The target was a putative addiction module antidote protein from Betaproteobacteria.

Target sequence: MNATTLREWDSAEYLKTDEDMVLYLEACMEEAGDDAAFIAKALGNIARAKGMTQLAKETGLGRESLYKALSGEGNPSFATILKVTRALGIKLHPQAATP

Starting minibinder sequence: SKEKEREALRRLKGIKKKIKEWGKEIGDDLKPLLKAIIDLHKTAVEAAKEKDPKEKRKLIQKADAKFDIIYTKWGDDAPPVMADFVGLLVFMQQ

This is the structural model for those sequences.
Amino acid sequence: MNATTLREWDSAEYLKTDEDMVLYLEACMEEAGDDAAFIAKALGNIARAKGMTQLAKETGLGRESLYKALSGEGNPSFATILKVTRALGIKLHPQAATP
Amino acid sequence: SKEKEREALRRLKGIKKKIKEWGKEIGDDLKPLLKAIIDLHKTAVEAAKEKDPKEKRKLIQKADAKFDIIYTKWGDDAPPVMADFVGLLVFMQQ
Repeated sequence: MNATTLREWDSAEYLKTDEDMVLYLEACMEEAGDDAAFIAKALGNIARAKGMTQLAKETGLGRESLYKALSGEGNPSFATILKVTRALGIKLHPQAATP
Repeated sequence: SKEKEREALRRLKGIKKKIKEWGKEIGDDLKPLLKAIIDLHKTAVEAAKEKDPKEKRKLIQKADAKFDIIYTKWGDDAPPVMADFVGLLVFMQQ
């Protein structure tokens, strides 16, 4: 981690294992799971940690399209999110919300 | 280890003091940011005290997620103490 400035913080640098990536996404969904832009950006952090070129190959999406979809500024379809999570090796598991 | 736990908690005590000092100087528009930073601090304390390595990693990632949402929503309004959190999170993952 580069600790010299806050502008250089990138969570992708600390996502070393698949377990870390799953825990990170789970935490992001717990904290702001209703914020689609934030969750898409969190998936983008994971994607950069694993490798965008390989993710593009596995999803069949262009690299630029994938980058834009996961930037937090896009509006990716649910189908795109499912392709990305599957390619990242992340299994989505439903859980009932507590009132 | 006990030595790493003591050091993490010492850093968190210093961070808490900086948060309180900053909180005295901000206006009402930044009170939600202060609340988010206090919540991040609480999670980091829980992570520092956690003995089970798997649960500790989960709490560290939770702190990282809270850090990221603060930066996403608030950007440059985030106070300099956030750099101390970066150093702390790096330290705890070693």

All structures here were generated by computer, and their effects on binding were predicted rather than measured.

The first candidate, T72F, produced far tighter predicted binding than the starting design. On the binder's third helix, Thr72 had rested against only the target's Phe38, whereas phenylalanine also reached Ala37 and Lys41. The aromatic ring probably covered more of this patch than a small, polar threonine could. Elsewhere, binder Lys66 gained a salt bridge to target Glu31. This candidate became the template, the best design so far, on which the next replacement was made.

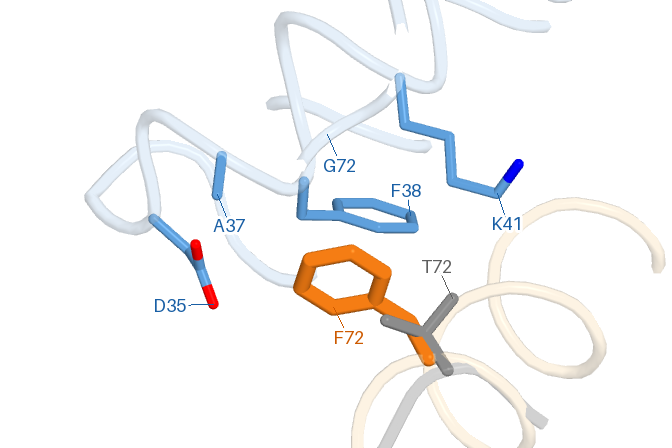
T72F beside target Ala37, Phe38 and Lys41, with the old side chain in gray, the new one in orange and target residues in blue. Throughout, dashed lines are the polar contacts of just the one model drawn; the text follows the consensus of the predictions, so the two can differ.

With L89W, the binder was expected to bind about as well as the template. Leucine and tryptophan at this fourth-helix position both lay against target Trp9, so the larger ring found no new partner. Contact with target Tyr14 passed from binder Val90 to Gln93, and the template stayed as it was.

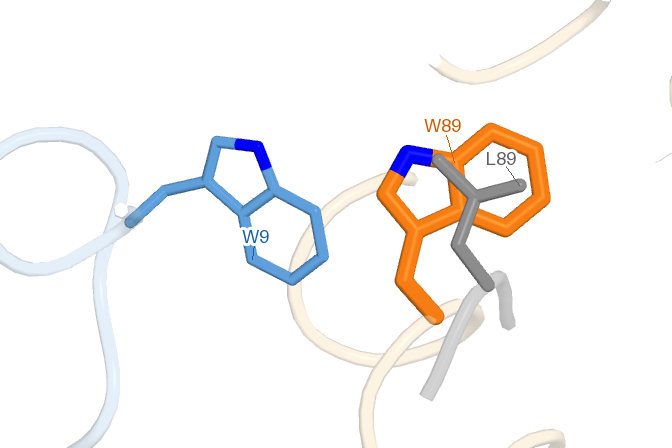
L89W shown with target Trp9.

K58Y was worth a look because it impaired predicted binding. Tyrosine kept the third-helix lysine's contact with target Leu23 and added a hydrogen bond to Glu30, but the salt bridge from binder Lys66 to target Glu31 disappeared. That loss, along with the removal of a positive charge near an acidic stretch of the target, may have outweighed the new bond. Lys58 was retained.

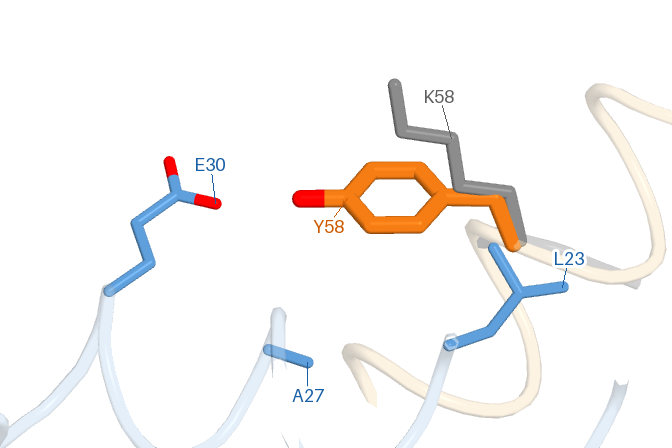
K58Y with target Leu23, Ala27 and Glu30.

When V90L was introduced, the computed verdict was essentially no change. Both side chains touched target Tyr14 from the fourth helix, while binder Phe67 lost its contact with target Leu6. The extra carbon seemed to offer little, and it was not carried forward.

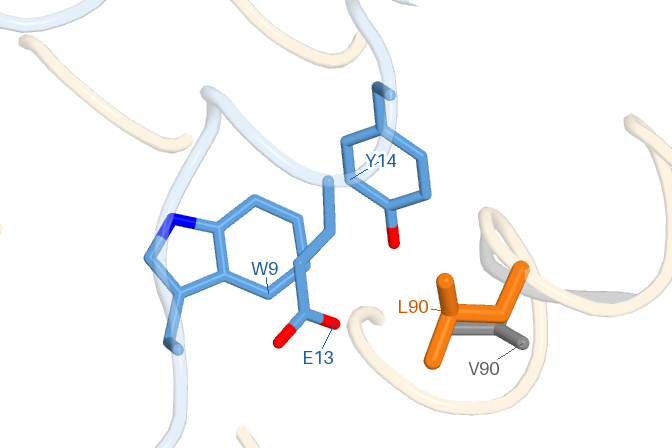
V90L near target Trp9, Glu13 and Tyr14.

Against the template, D68G was predicted to make a poorer binder. From the third helix, Asp68 had hydrogen-bonded to target Trp9, Ser11 and Tyr24 while leaning on Phe38. Glycine lost those bonds and only grazed Phe38. A new hydrogen bond from binder Asp64 to target Trp9 apparently could not make up for them, and glycine's flexibility may also have unsettled the helix. Asp68 stayed.

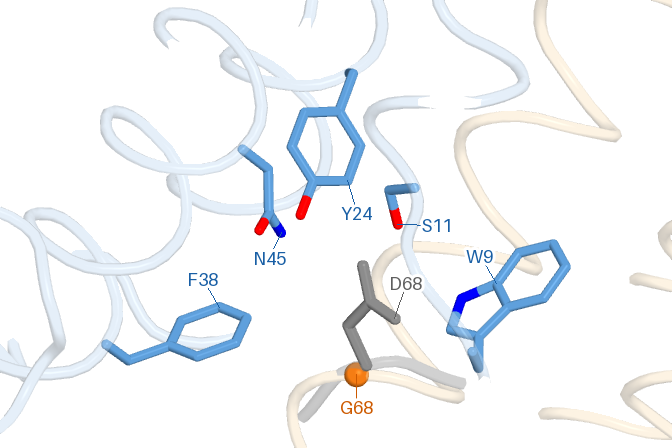
D68G among target Trp9, Ser11, Tyr24 and Phe38.

A65I produced far looser predicted binding than the template. Ala65, on the third helix, had sat against target Ala27 and Cys28. With isoleucine, the complex could not be modelled reliably, so there were no new contacts to interpret. One possibility is that a side chain branching so near the backbone fitted poorly where the helices came close. The replacement was dropped.

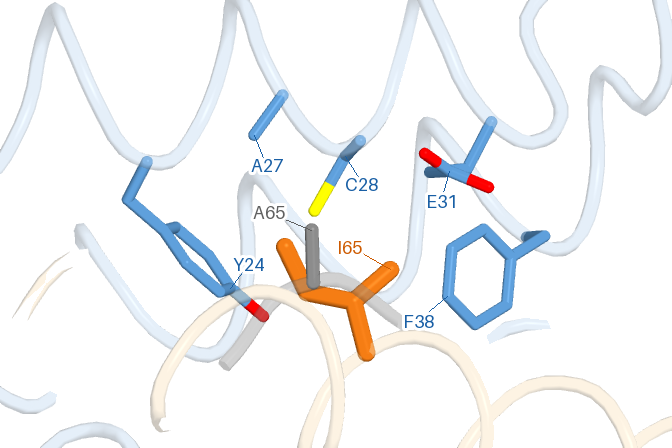
A65I with target Tyr24, Ala27, Cys28 and Glu31.

With Q61I, the binder was expected to bind the target far better. Glutamine at this third-helix position had contacted target Leu23 and Tyr24, and isoleucine kept both while adding Asp20. A hydrophobic side chain plausibly suited the leucine and the aromatic ring better than a polar amide did.

Neighboring contacts shifted too. Binder Arg57 gave up its salt bridge to target Glu19 and gained a hydrogen bond to the backbone of Tyr14. Binder Asp64 settled against target Trp9 and binder Ala65 against target Tyr24, while binder Val90 lost touch with target Tyr14. Q61I/T72F became the template.

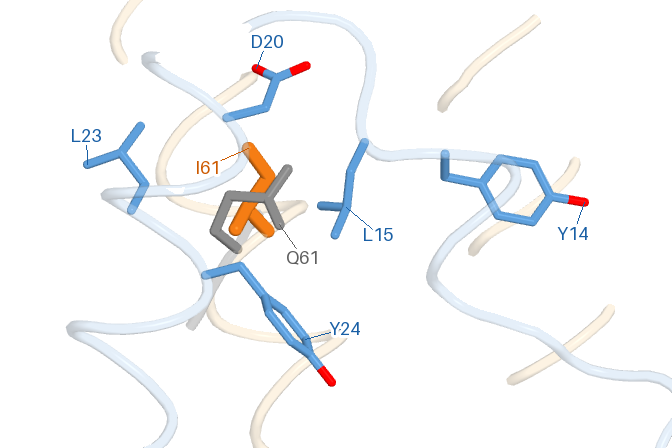
Q61I facing target Asp20, Leu23 and Tyr24.

F72M deserved a look because it weakened modelled binding. Methionine retained the ring's contacts with target Ala37, Phe38 and Lys41 and extended to the target's Gly72. Binder Asp64 also gained a hydrogen bond to target Trp9, and binder Ala83 met target Asn2. These gains did not explain the decline, though a flat, rigid ring may fit the patch better than a flexible chain. Phe72 was kept.

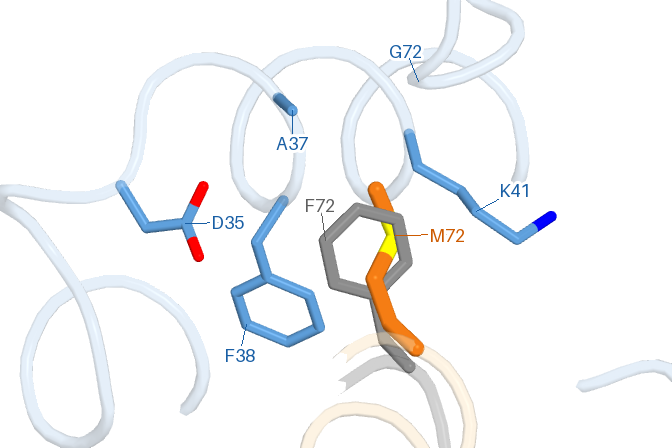
F72M alongside target Ala37, Phe38, Lys41 and Gly72.

For D39N, the predicted verdict on binding was little or no change. Asp39, on the binder's second helix, lay near the similarly negative target Glu31, and neutral asparagine only brushed that residue. Any repulsion between the two acids was presumably mild, and the template kept its aspartate.

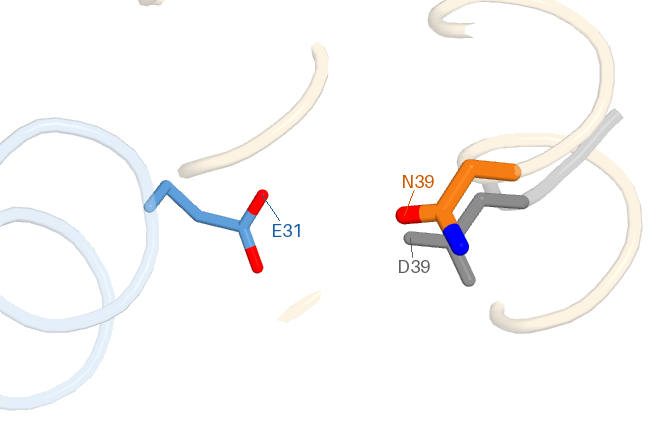
D39N and target Glu31.

Relative to the template, R57L was predicted to leave a weaker binder. By now this third-helix arginine formed a salt bridge with target Asp20 as well as its hydrogen bond to the Tyr14 backbone. Leucine's side chain could do neither and scarcely reached Asp20, which suggested that the site needed length and polar chemistry. Binder Asp64 gained a hydrogen bond to target Trp9, and binder Val86 lost contact with target Leu6. Arg57 remained.

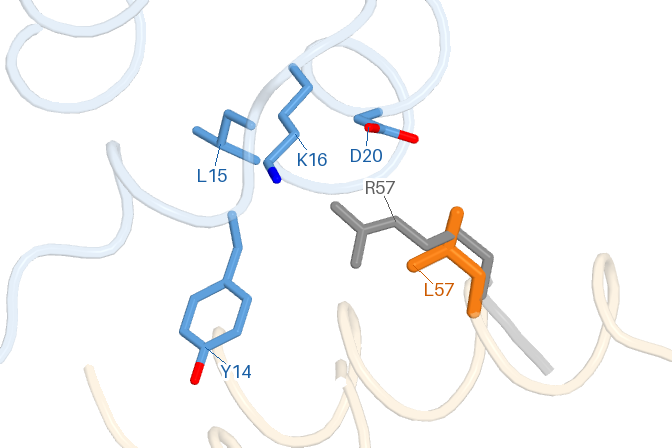
R57L near target Tyr14, Leu15, Lys16 and Asp20.

G87S gave predicted binding roughly equivalent to the template's. Neither glycine nor serine at this fourth-helix position made a consistent contact with the target, so the added hydroxyl apparently had no partner there. It was not adopted.

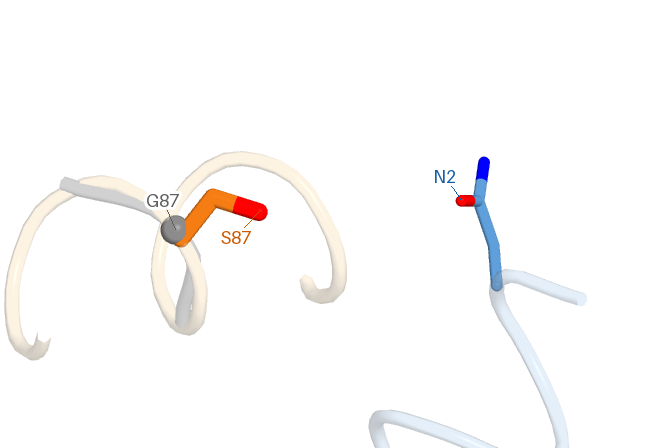
G87S shown with target Asn2.

Once K54H was made, the binder was expected to hold the target about equally well. The third-helix lysine had made only glancing contact with target Glu19, whereas histidine formed a hydrogen bond to it. That bond may have merely offset the loss of lysine's charge, or gained little in competition with water. The template was unchanged.

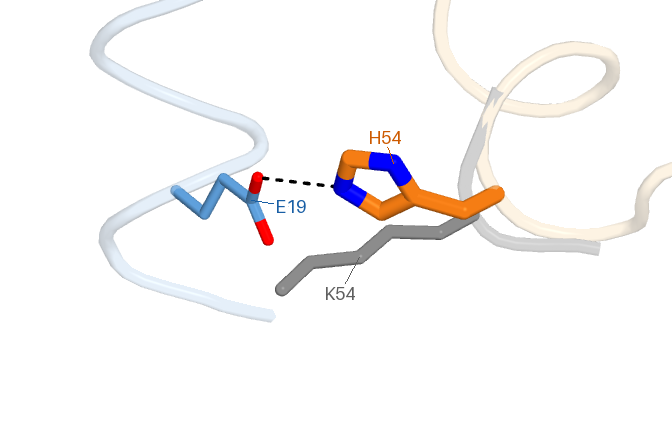
K54H next to target Glu19.

D64M merited a look because it improved predicted binding. Asp64, on the third helix, had touched target Trp9 and hydrogen-bonded to Ser11. Methionine gave up that bond but lay against Trp9, Ser11 and Tyr14. Its long, nonpolar side chain probably suited these aromatic neighbors better than a charged carboxylate. The template became Q61I/D64M/T72F.

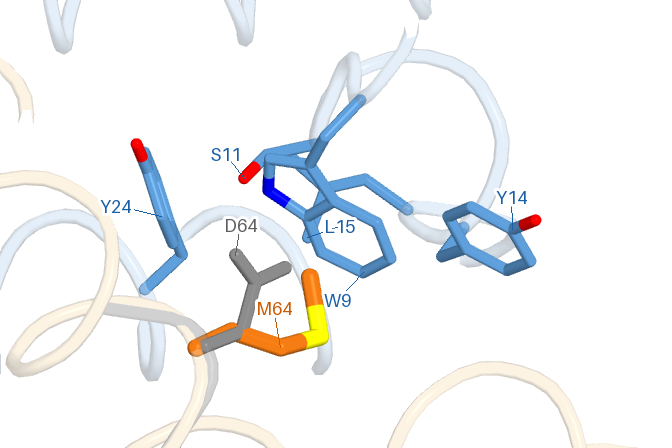
D64M among target Trp9, Ser11 and Tyr14.

When A78V was introduced, computed binding came out about the same. Alanine in this binder loop had no lasting contact with the target, and valine just skimmed target Leu6. So light a touch was probably too little to matter, and Ala78 stayed.

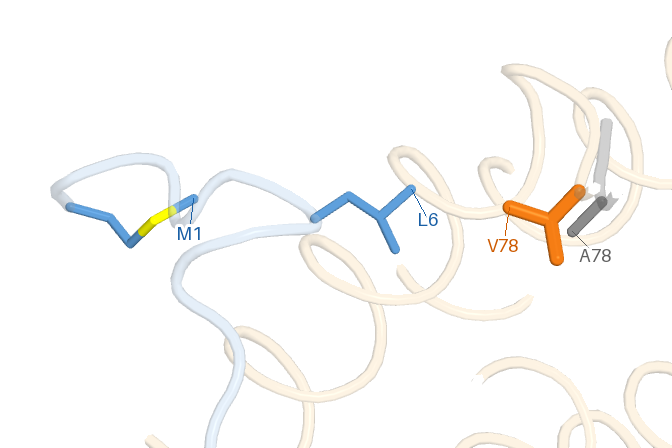
A78V with target Met1 and Leu6.

Against the template, A65Y was predicted to yield a poorer binder. Tyrosine kept alanine's contacts with target Ala27 and Cys28 and added Tyr24 and Glu31. Binder Lys73 also reached target Phe38, but binder Asp68 lost its contact with that ring, and binder Ile69 parted from target Ala32. The tyrosine seemed to find room at its neighbors' expense. It did less harm than the smaller isoleucine, so shape probably mattered as well as size. Alanine was retained.

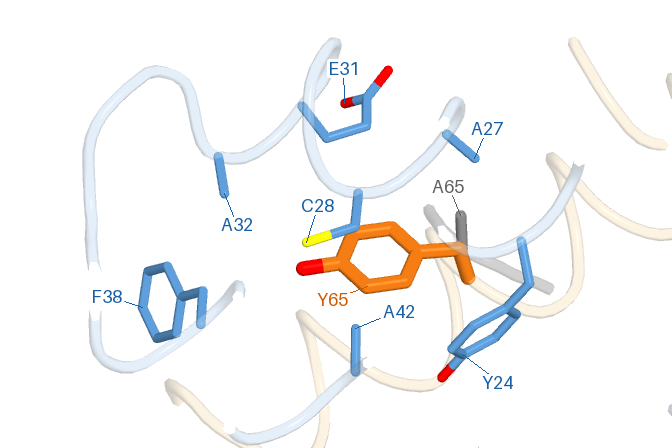
A65Y amid target Tyr24, Ala27, Cys28, Glu31, Ala32 and Phe38.

D68R produced far looser modelled binding than the template. Arginine still touched target Phe38 and hydrogen-bonded to the backbone of Trp9, but aspartate's bonds to Ser11 and Tyr24 were gone. Binder Val90 regained contact with target Tyr14. As with glycine, the broken hydrogen-bond network was a likely cause, here perhaps compounded by extra bulk and a reversed charge. The template kept Asp68.

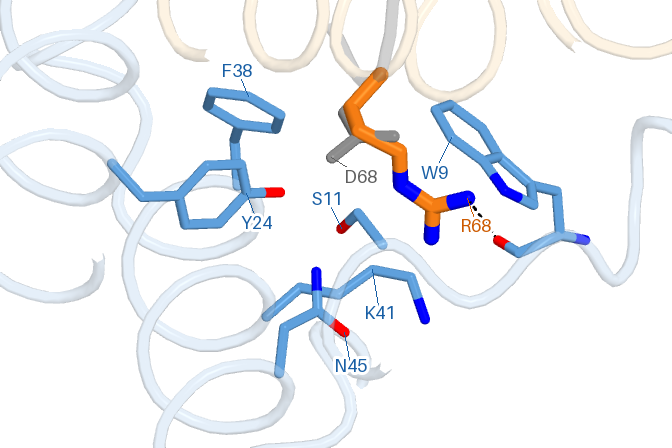
D68R with target Trp9, Ser11, Tyr24 and Phe38.

The best design overall was Q61I/D64M/T72F, which had a confidently modelled interface and was predicted to bind far better than the starting design.

Final sequence: SKEKEREALRRLKGIKKKIKEWGKEIGDDLKPLLKAIIDLHKTAVEAAKEKDPKEKRKLIIKAMAKFDIIYFKWGDDAPPVMADFVGLLVFMQQ

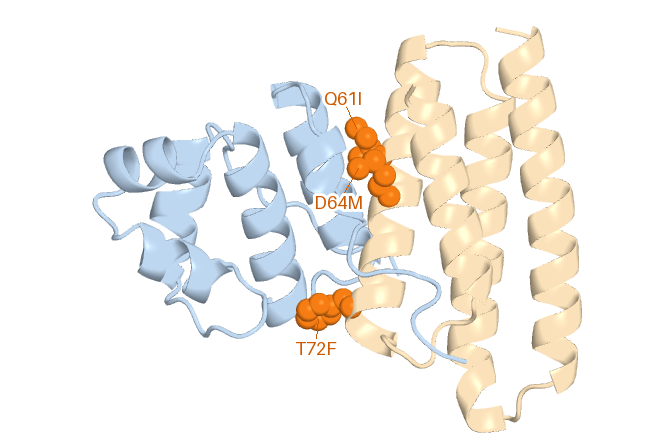
The whole final complex, with the target in pale blue, the binder in pale orange and the side chains that differ from the start as orange spheres.

For this target, the predictions favored an interface carried by the binder's third helix. They preferred hydrophobic side chains at positions 61, 64 and 72: isoleucine against target Leu23 and Tyr24, methionine beside target Trp9 and Tyr14, and phenylalanine over target Ala37, Phe38 and Lys41, respectively. They also favored keeping particular polar residues. Binder Asp68 bonded to target Trp9, Ser11 and Tyr24, binder Arg57 engaged target Asp20 and the Tyr14 backbone, and lysine did better than tyrosine at binder position 58. A small alanine suited position 65, opposite target Ala27 and Cys28.

The predictions argued against enlarging Ala65, disrupting the polar contacts of Asp68 or Arg57, or trading the ring of Phe72 for methionine, even when a replacement touched more of the target. The replacements tried on the fourth helix and at binder positions 39, 54 and 78 left predicted binding about where it was.